# Mutating a nanobody against a universal stress protein

The target is a universal stress protein from an unclassified Gilvimarinus, possibly just one domain of it.

Target sequence: MAGHQKILVALSLGKDDHGALLLKKALELVPAQNIHIVHIEEHPVTGLGDMTGRNHAANEAHIRQQIFPDLSALASHNQIPLDNLHIAFGDPAIEIHATVQKLGCDLLIIGHHNESRFTSLFHTTARDIVNEAATDTLVIRLP

Starting nanobody: QVQLQESGGGLVQPGGSLRLSCAASGTGFKLLYAGWYRQAPGKERELVASISGDGSTKYAESVEGRFTISRDNVKNTLYLQMNSLKPEDTAMYYCRDRVLDSWGQGTQVTVSS

Predicted structure:
């Protein structure tokens, strides 16, 4: 059985070093060129319903332009190719699984906070991903 | 939506030079995270050179030292200076924006004696 050859790290960029911790773990397993990063943007892509397809795309384009410099800097610091960077919009569980399938990743790395009882959404998202049988999943406990 | 238009390809002798251009159009868009890719007949598309927002560049090993990627932020144009061209450099060359994941239509470079 071959070891893991393509790893997806799913993260949300912030002021903490949680993304760096997940990437450090991925780098222990495979070379940087085999690591992909997906940033999930949970904000609703807003516009006038069915008539606003262009407004939807314009909002995403704006958000991509705001996010990409930080995502690029994180990747470059870890020698991860720019071609391996992805931004997805929507529900994290849905978009992460879609990205795993699109890229053919054989390992998913996600973070999990031991948050207060008021933050159960992170627990639900990790449970949803683990309950899928599509690929091996490594959950890293974050501080 | 951004539109990318490549130009500057053509037929050149081995050892020659070409300069490719990629003009980006679109309101409010800046071509800051971009690259050049190439595809020879029967082969997969490959990265040739890339440039990031801070000006950092990266090159494929096969072209390092011979090709130079650059960007004019005023004209919103990406360039590839190709020197010491070899027959192996024959390919369709594409410009790609990484932020919006947009591709140009390509420009043909042919290096033959």
């Amino acid at each position: 059985m071959a070891g893991h050859q393509k790893i997806l790290v799913a993260l949300s960029l912030g002021k903490d070093d949680h993304g760096a911790l997940l990437l450090k773990k991925a780098l222990e397993l495979v070379p940087a060129q085999n690591i992909h990063i997906v940033h999930i943007e949970e904000h609703p892509v807003t516009g006038l319903g069915d008539m606003t397809g262009r407004n939807h795309a314009a909002n995403e384009a704006h958000i991509r332009q705001q996010i990409f410099p930080d995502l690029s800097a994180l990747a470059s610091h870890n020698q991860i190719p720019l071609d391996n960077l992805h931004i997805a919009f929507g529900d994290p569980a849905i978009e992460i699984h879609a990205t795993v399938q699109k890229l053919g990743c054989d390992l998913l790395i996600i973070g999990h906070h031991n948050e207060s009882r008021f933050t159960s959404l992170f627990h639900t998202t990790a449970r949803d991903i683990v309950n899928e049988a599509a690929t091996d999943t490594l959950v890293i406990r974050l501080p | 939506q951004v539109q990318l238009q490549e130009s500057g390809g053509g037929l050149v002798q081995p050892g020659g030079s070409l300069r490719l251009s990629c003009a980006a159009s679109g309101t409010g868009f800046k071509l800051l995270y971009a690259g050049w890719y190439r595809q020879a007949p029967g082969k997969e598309r490959e990265l040739v050179a890339s440039i990031s927002g801070d000006g950092s560049t990266k090159y494929a090993e096969s072209v390092e030292g011979r090709f130079t990627i650059s960007r004019d932020n005023v004209k919103n144009t990406l360039y590839l200076q190709m020197n010491s061209l070899k027959p192996e450099d024959t390919a369709m060359y594409y410009c790609r924006d990484r932020v919006l994941d947009s591709w140009g239509q390509g420009t043909q470079v042919t290096v033959s004696s």

The target's site combines helical residues (Ala61, Arg64, Gln65, Phe68, Pro69, Ser72) with loop residues (Gln79, Ile80, Leu82, Asp83). Nanobody numbering is sequential along the chain. All structures and binding effects here are computed, not measured.

Each variant is compared with its parent, the best design so far. The starting nanobody has no reliably modelled pose.

## Tyr33Val and Arg98Lys

What happens if we mutate tyrosine 33 to valine in CDR1 and arginine 98 to lysine in CDR3? Predicted binding is improved, and this variant becomes the parent.

A definite pose emerges. Val33 rests against the target's Phe68, Pro69, Ser72 and Leu82, while Lys98 lies along Phe68 and Leu82 and hydrogen-bonds to the Leu85 backbone. Both offer hydrocarbon to a largely nonpolar patch, though their contributions cannot be separated.

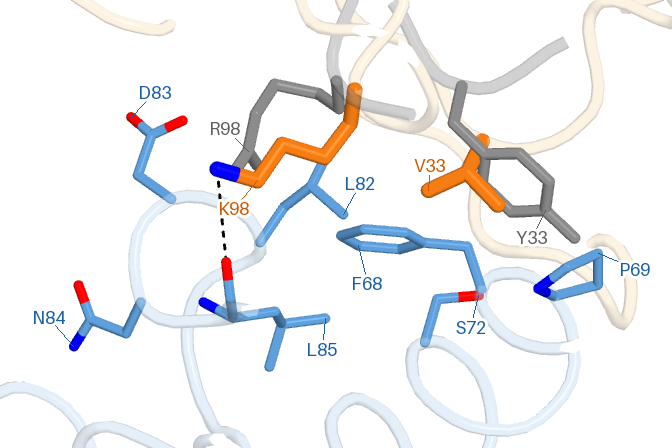
Arg98Lys and Tyr33Val near Phe68, Pro69, Ser72, Leu82 and Leu85, with old side chains gray, new ones orange and target residues blue. Throughout, dashed lines are the polar contacts of just the one model drawn; some don't hold up in repeat predictions, and the text doesn't count them.

## Ser56Leu and Lys98Ile

How about serine 56 to leucine in CDR2, with lysine 98 to isoleucine? The pair is predicted to weaken binding greatly.

No dependable pose remains. Ser56 hydrogen-bonds to the target's Ser76 in the parent, and Lys98 to the Leu85 backbone. Neither replacement side chain can do this, which may explain the loss.

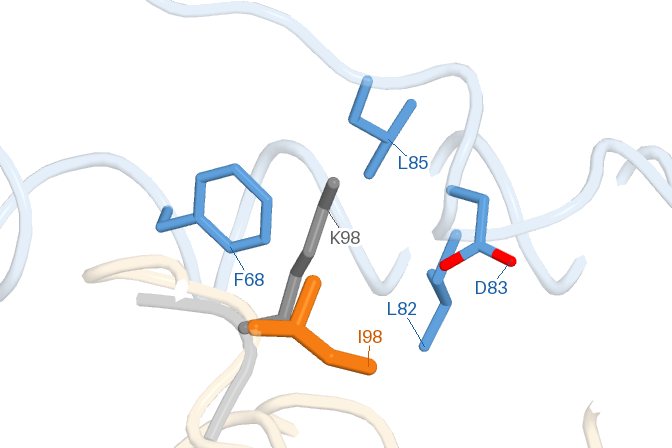
Lys98Ile near the target's Phe68, Leu82, Asp83 and Leu85.

## Gly28Asn, Val33Tyr and Lys98Phe

What follows from glycine 28 to asparagine in CDR1, valine 33 to tyrosine and lysine 98 to phenylalanine? The result is a far better predicted binder, and all three mutations carry forward.

Phe98 gives up lysine's hydrogen bond but contacts the target's Phe68, Leu82 and Asp83. The restored Tyr33 covers Phe68, Pro69 and Ser72, no longer reaching Leu82. Asn28, like glycine, only grazes Gln65. Two rings around Phe68 plausibly bury it well enough to outweigh lost CDR2 contacts with Ser72 and Ala73.

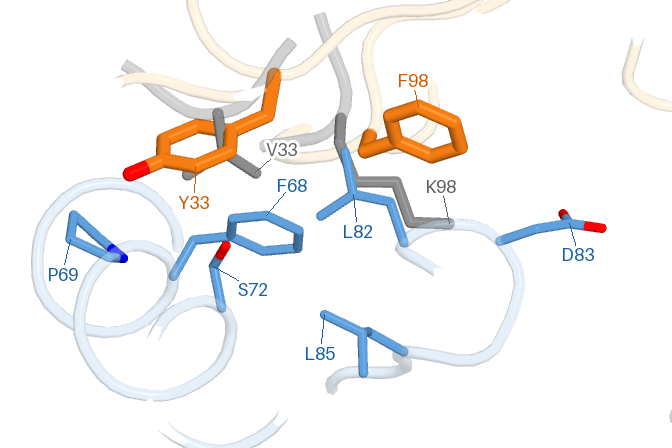
Val33Tyr and Lys98Phe near the target's Phe68, Pro69, Ser72, Leu82 and Asp83.

## Phe29Val and Tyr33Glu

Within CDR1, what do phenylalanine 29 to valine and tyrosine 33 to glutamate do? Their predicted effect is strongly negative.

Position 29 loses a faint contact with the target's Gln65. Glu33 touches Phe68 and Leu82 and hydrogen-bonds to Ser72, but leaves Pro69. In CDR3, Val99 and Leu100 stop packing against Arg64, and Leu100 picks up Gln65. Placing a charge against nonpolar residues probably costs more than the hydrogen bond returns.

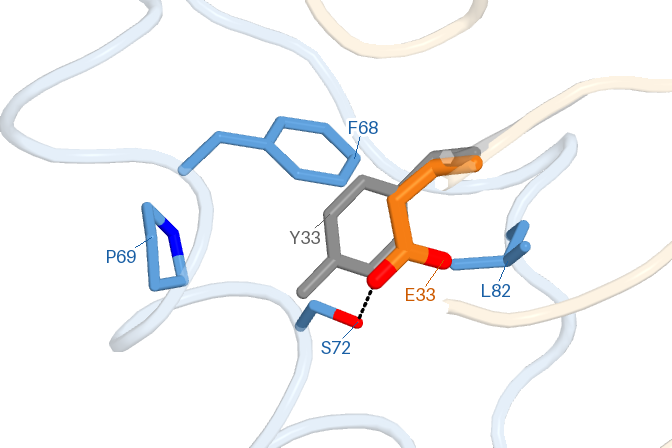
Tyr33Glu near the target's Phe68, Pro69, Ser72 and Leu82.

## Tyr33Ser, Ser50Gly and Leu100Ile

Where do tyrosine 33 to serine, serine 50 to glycine in CDR2 and leucine 100 to isoleucine in CDR3 lead? Predicted binding is sharply reduced.

The pose becomes uncertain. Serine is probably too small to replace Tyr33 over the target's Phe68 and Pro69. Ser50 only skims Leu82 in the parent, but Leu100 sits against Ala61 and Arg64, so its reshaping may also matter.

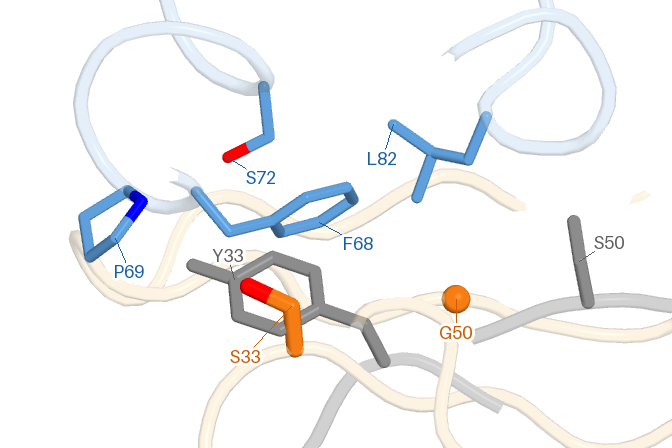
Tyr33Ser and Ser50Gly near the target's Phe68, Pro69, Ser72 and Leu82.

## Val99Thr and Leu100Ser

What if CDR3 gains two hydroxyls, through valine 99 to threonine and leucine 100 to serine? This is predicted to destabilize the complex severely.

Thr99 keeps valine's packing against the target's Arg64, Gln65 and Phe68, though its backbone no longer hydrogen-bonds to Arg64. Ser100 loses Ala61 and scarcely reaches Arg64. This stretch of helix seems to prefer a nonpolar partner.

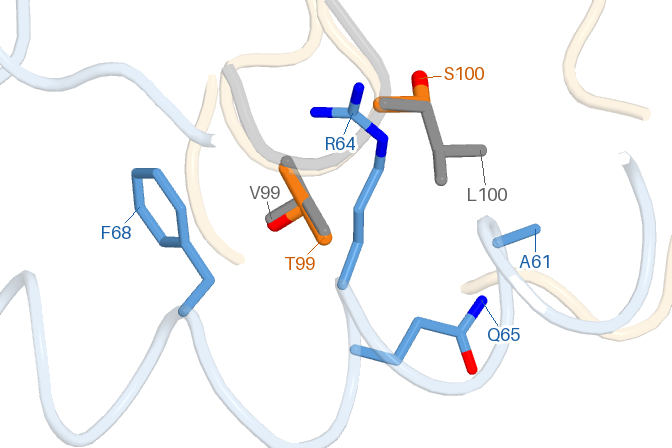
Val99Thr and Leu100Ser near the target's Ala61, Arg64, Gln65 and Phe68.

## Tyr33Ser and Phe98Val

How does the design respond to tyrosine 33 to serine with phenylalanine 98 to valine? It becomes a much poorer predicted binder.

It cannot be placed with confidence. Both rings flanking the target's Phe68 are gone, and the smaller replacements presumably cover too little of the surface from Pro69 to Leu82.

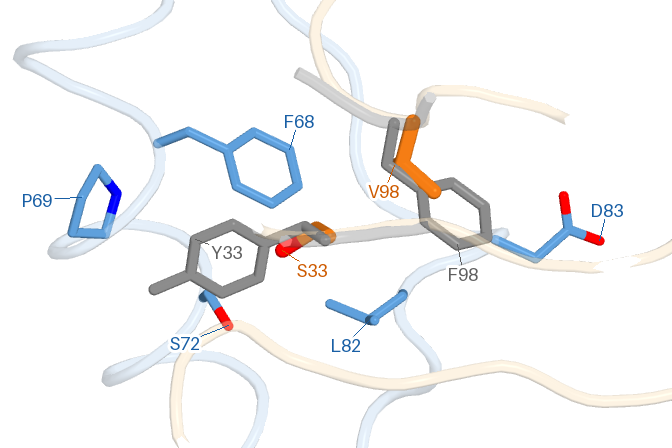
Tyr33Ser and Phe98Val near the target's Phe68, Pro69, Ser72 and Leu82, with the variant laid onto the parent's pose.

## Phe29Thr and Phe98Tyr

And phenylalanine 29 to threonine with phenylalanine 98 to tyrosine? Predicted binding is essentially unchanged, and the parent stays.

Tyr98 still lies against the target's Phe68 and Leu82, though not Asp83. Thr29 makes no lasting contact, while the binder's Asn28 gains a backbone hydrogen bond to Gln65. Keeping a six-membered ring at 98 apparently preserves the important packing.

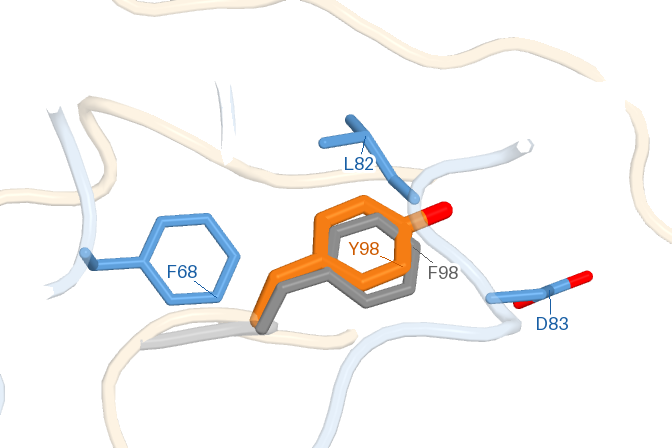
Phe98Tyr near the target's Phe68, Leu82 and Asp83.

## Phe98Trp and Leu100Ile

What comes of phenylalanine 98 to tryptophan and leucine 100 to isoleucine? The predicted effect is heavily negative.

Trp98 retains the target's Phe68 and Leu82 and hydrogen-bonds to Asp83, but the binder's framework residue Tyr37 stops packing against that aspartate. Ile100 keeps Ala61 and loses Arg64. The larger ring may crowd its neighbours, or isoleucine's branching may fit the helix poorly.

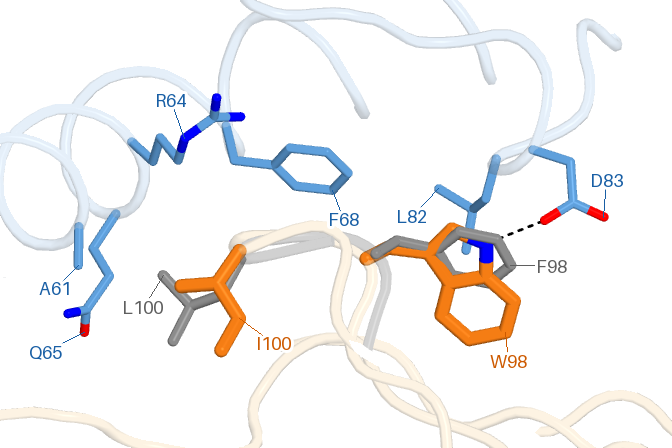
Phe98Trp and Leu100Ile near the target's Ala61, Arg64, Phe68, Leu82 and Asp83.

## Leu32Asn and Val99Phe

Suppose we mutate leucine 32 to asparagine in CDR1 and valine 99 to phenylalanine? Predicted binding is greatly reduced.

No convincing pose is found. The parent's Val99 nestles against the target's Arg64, Gln65 and Phe68, where a ring may not fit. Leu32 has no stable target contact, although it could support its own loop.

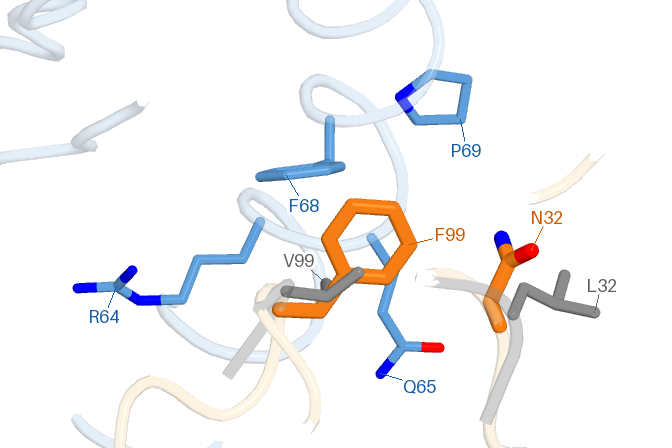
Val99Phe and Leu32Asn near the target's Arg64, Gln65, Phe68 and Pro69, with the variant laid onto the parent's pose.

## Ser52Thr and Val99Glu

How do serine 52 to threonine in CDR2 and valine 99 to glutamate fare? They are predicted to weaken binding drastically.

Glutamate might seem a natural partner for the target's Arg64, yet no reliable pose forms. Position 99 also faces Phe68, where burying a charge would be costly. Ser52 only brushes Leu82, making its mutation the less obvious cause.

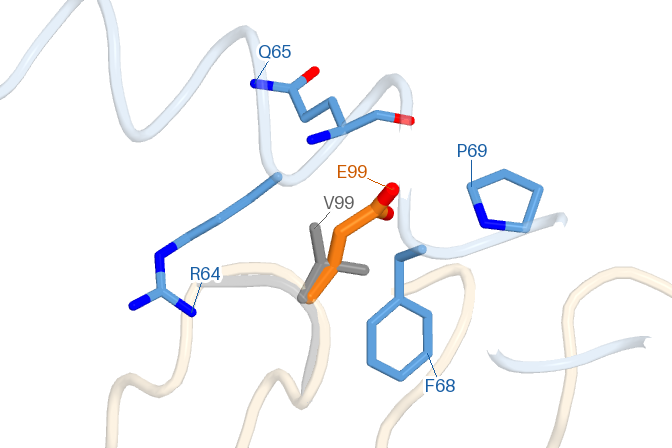
Val99Glu near the target's Arg64, Gln65, Phe68 and Pro69, with the variant laid onto the parent's pose.

## Phe29His and Leu100Gln

What about phenylalanine 29 to histidine and leucine 100 to glutamine? This variant is a far poorer predicted binder.

It adopts a different pose, in which neither new residue steadily touches the target. Phe29 offers only a glancing contact with Gln65 in the parent, so losing leucine's nonpolar packing against Ala61 and Arg64 is the likelier explanation.

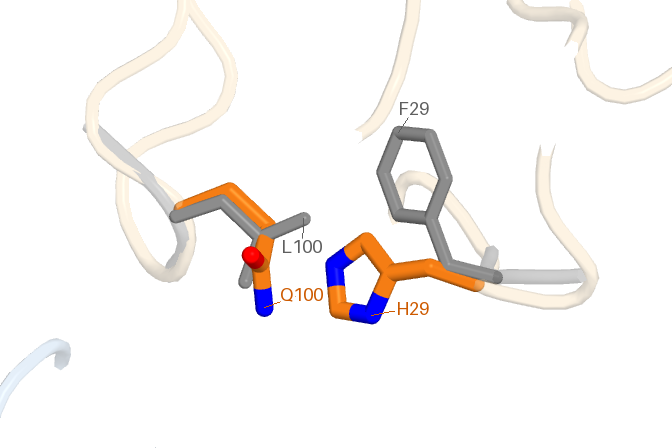
Leu100Gln and Phe29His, with the parent laid onto the new pose and no target residue close enough to draw.

## Tyr33Trp and Ser52Phe

What do larger side chains bring, with tyrosine 33 to tryptophan and serine 52 to phenylalanine? They are predicted to destabilize the complex substantially.

Trp33 keeps the target's Phe68, Pro69 and Ser72, adds Leu82 and hydrogen-bonds to Ser72. Phe52 settles against Ser76 and Leu82. These added contacts do not explain the loss, though two bulky neighbours may strain the fit.

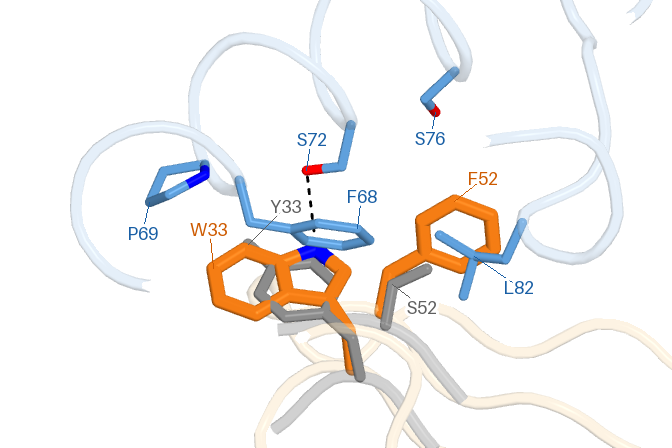
Tyr33Trp and Ser52Phe near the target's Phe68, Pro69, Ser72, Ser76 and Leu82.

## Ser52Asp and Val99Ala

What results from serine 52 to aspartate and valine 99 to alanine? The pair is predicted to strengthen binding, and this variant is the new parent.

Asp52 lightly touches the target's Ser72 and Leu82. Ala99 keeps only Phe68, giving up Gln65 and Arg64, including the backbone hydrogen bond. The binder's Leu100 shifts from Arg64 to Gln65. A smaller residue may let CDR3 settle more comfortably, but the contacts alone do not account for the gain.

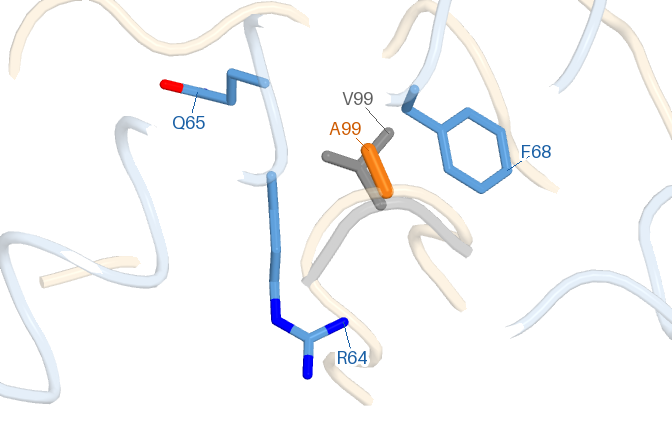
Val99Ala near the target's Arg64, Gln65 and Phe68.

## Phe29Tyr and Ala99Arg

Where do phenylalanine 29 to tyrosine and alanine 99 to arginine take us? Predicted binding is reduced by a wide margin.

The pose is no longer well defined. Position 29 merely gains a hydroxyl at the interface's edge. Arginine, however, puts a long, positive side chain where a methyl group meets the target's Phe68, near Arg64, so bulk and repulsion could both contribute.

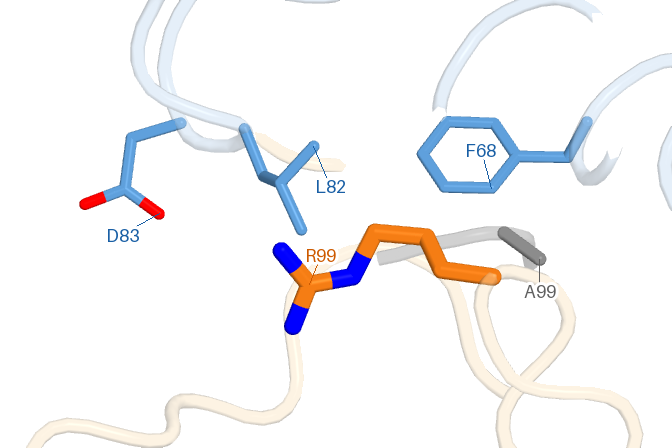
Ala99Arg with the target's Phe68, Leu82 and Asp83.

## Arg96Asp, Phe98Trp and Ala99Ile

How does CDR3 take arginine 96 to aspartate, phenylalanine 98 to tryptophan and alanine 99 to isoleucine? The predicted effect is severely negative.

No trustworthy pose survives. The parent's Arg96 forms a salt bridge with the target's Asp83, and aspartate would turn that attraction into repulsion. The other mutations add bulk beside Phe68, so the charge reversal may not be solely responsible.

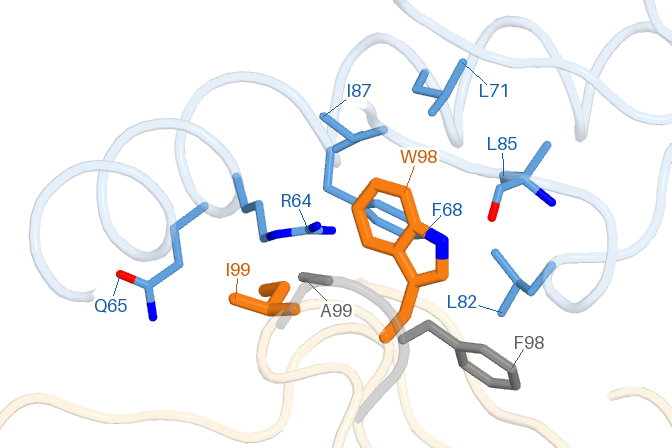
Phe98Trp and Ala99Ile near the target's Arg64, Gln65, Phe68 and Leu82, with the variant laid onto the parent's pose.

## Phe29Leu, Ser50Arg and Asp52Ile

What happens with phenylalanine 29 to leucine, serine 50 to arginine and aspartate 52 to isoleucine? Together they give a much poorer predicted binder.

Leu29 still just grazes the target's Gln65, and Ile52 skims Ser72, Ser76 and Leu82. Arg50 now presses against Leu82, while the binder's Phe98 loses Asp83. A large charged group beside Leu82 may disturb the central packing.

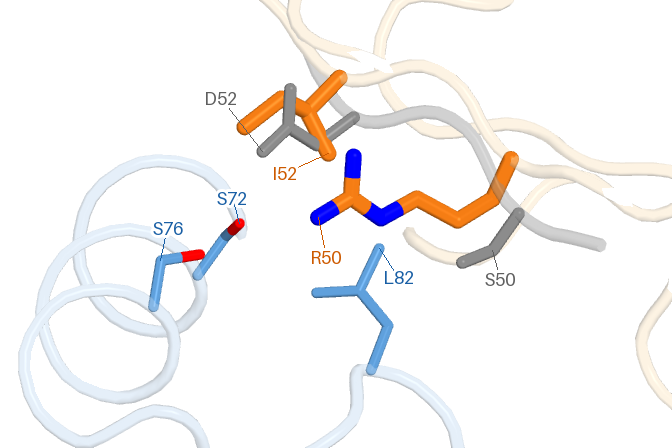
Asp52Ile and Ser50Arg near the target's Ser72, Ser76 and Leu82.

## Ile51Val and Lys58Arg

In CDR2, what do isoleucine 51 to valine and lysine 58 to arginine change? Predicted binding is about the same, so the parent is kept.

Val51, like isoleucine, hardly touches the target's Leu82. Lys58 only brushes Gln79 and Ile80, whereas Arg58 hydrogen-bonds to the Gln79 backbone and rests against Pro81. The binder's Asp52 also packs against Leu82. These peripheral gains seem to add little.

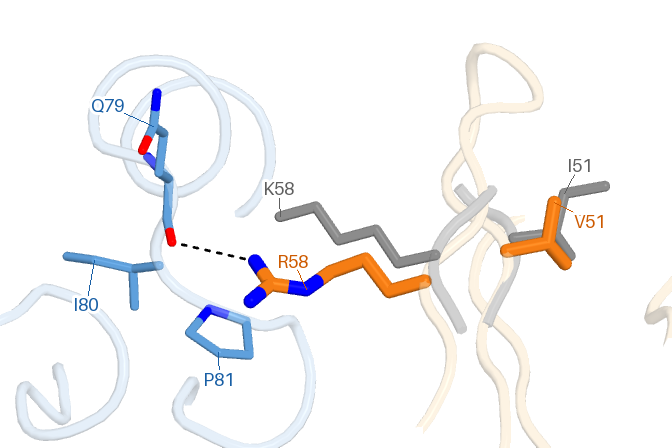
Lys58Arg and Ile51Val near the target's Gln79, Ile80 and Pro81.

## What this target wants

The best design carries glycine 28 to asparagine, serine 52 to aspartate, arginine 98 to phenylalanine and valine 99 to alanine. It is a far better predicted binder than the start, with a confidently modelled interface.

Final nanobody: QVQLQESGGGLVQPGGSLRLSCAASGTNFKLLYAGWYRQAPGKERELVASIDGDGSTKYAESVEGRFTISRDNVKNTLYLQMNSLKPEDTAMYYCRDFALDSWGQGTQVTVSS

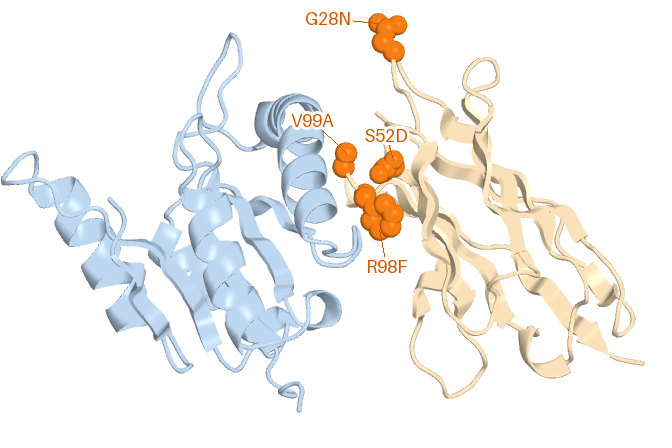
The whole final complex, with the target pale blue, the binder pale orange and side chains that differ from the start as orange spheres.

The predictions favor surrounding the target's Phe68 with three binder residues: tyrosine at 33, which also covers Pro69 and Ser72; phenylalanine or perhaps tyrosine at 98, which also covers Leu82; and a small nonpolar residue at 99, alanine in the best design. Leu100 lies along the helix at Ala61 and Gln65. The target's Asp83 takes a salt bridge from Arg96 and a hydrogen bond from Tyr37.

Because mutations come in groups, the warnings are inferences. The predictions disfavor serine, glutamate or tryptophan at 33, branched aliphatic residues or tryptophan at 98, bulk or charge at 99, large residues at 50 and 52, and replacing Leu100 or reversing the charge of Arg96. They favor a close, mostly nonpolar fit around Phe68 over simply adding contacts.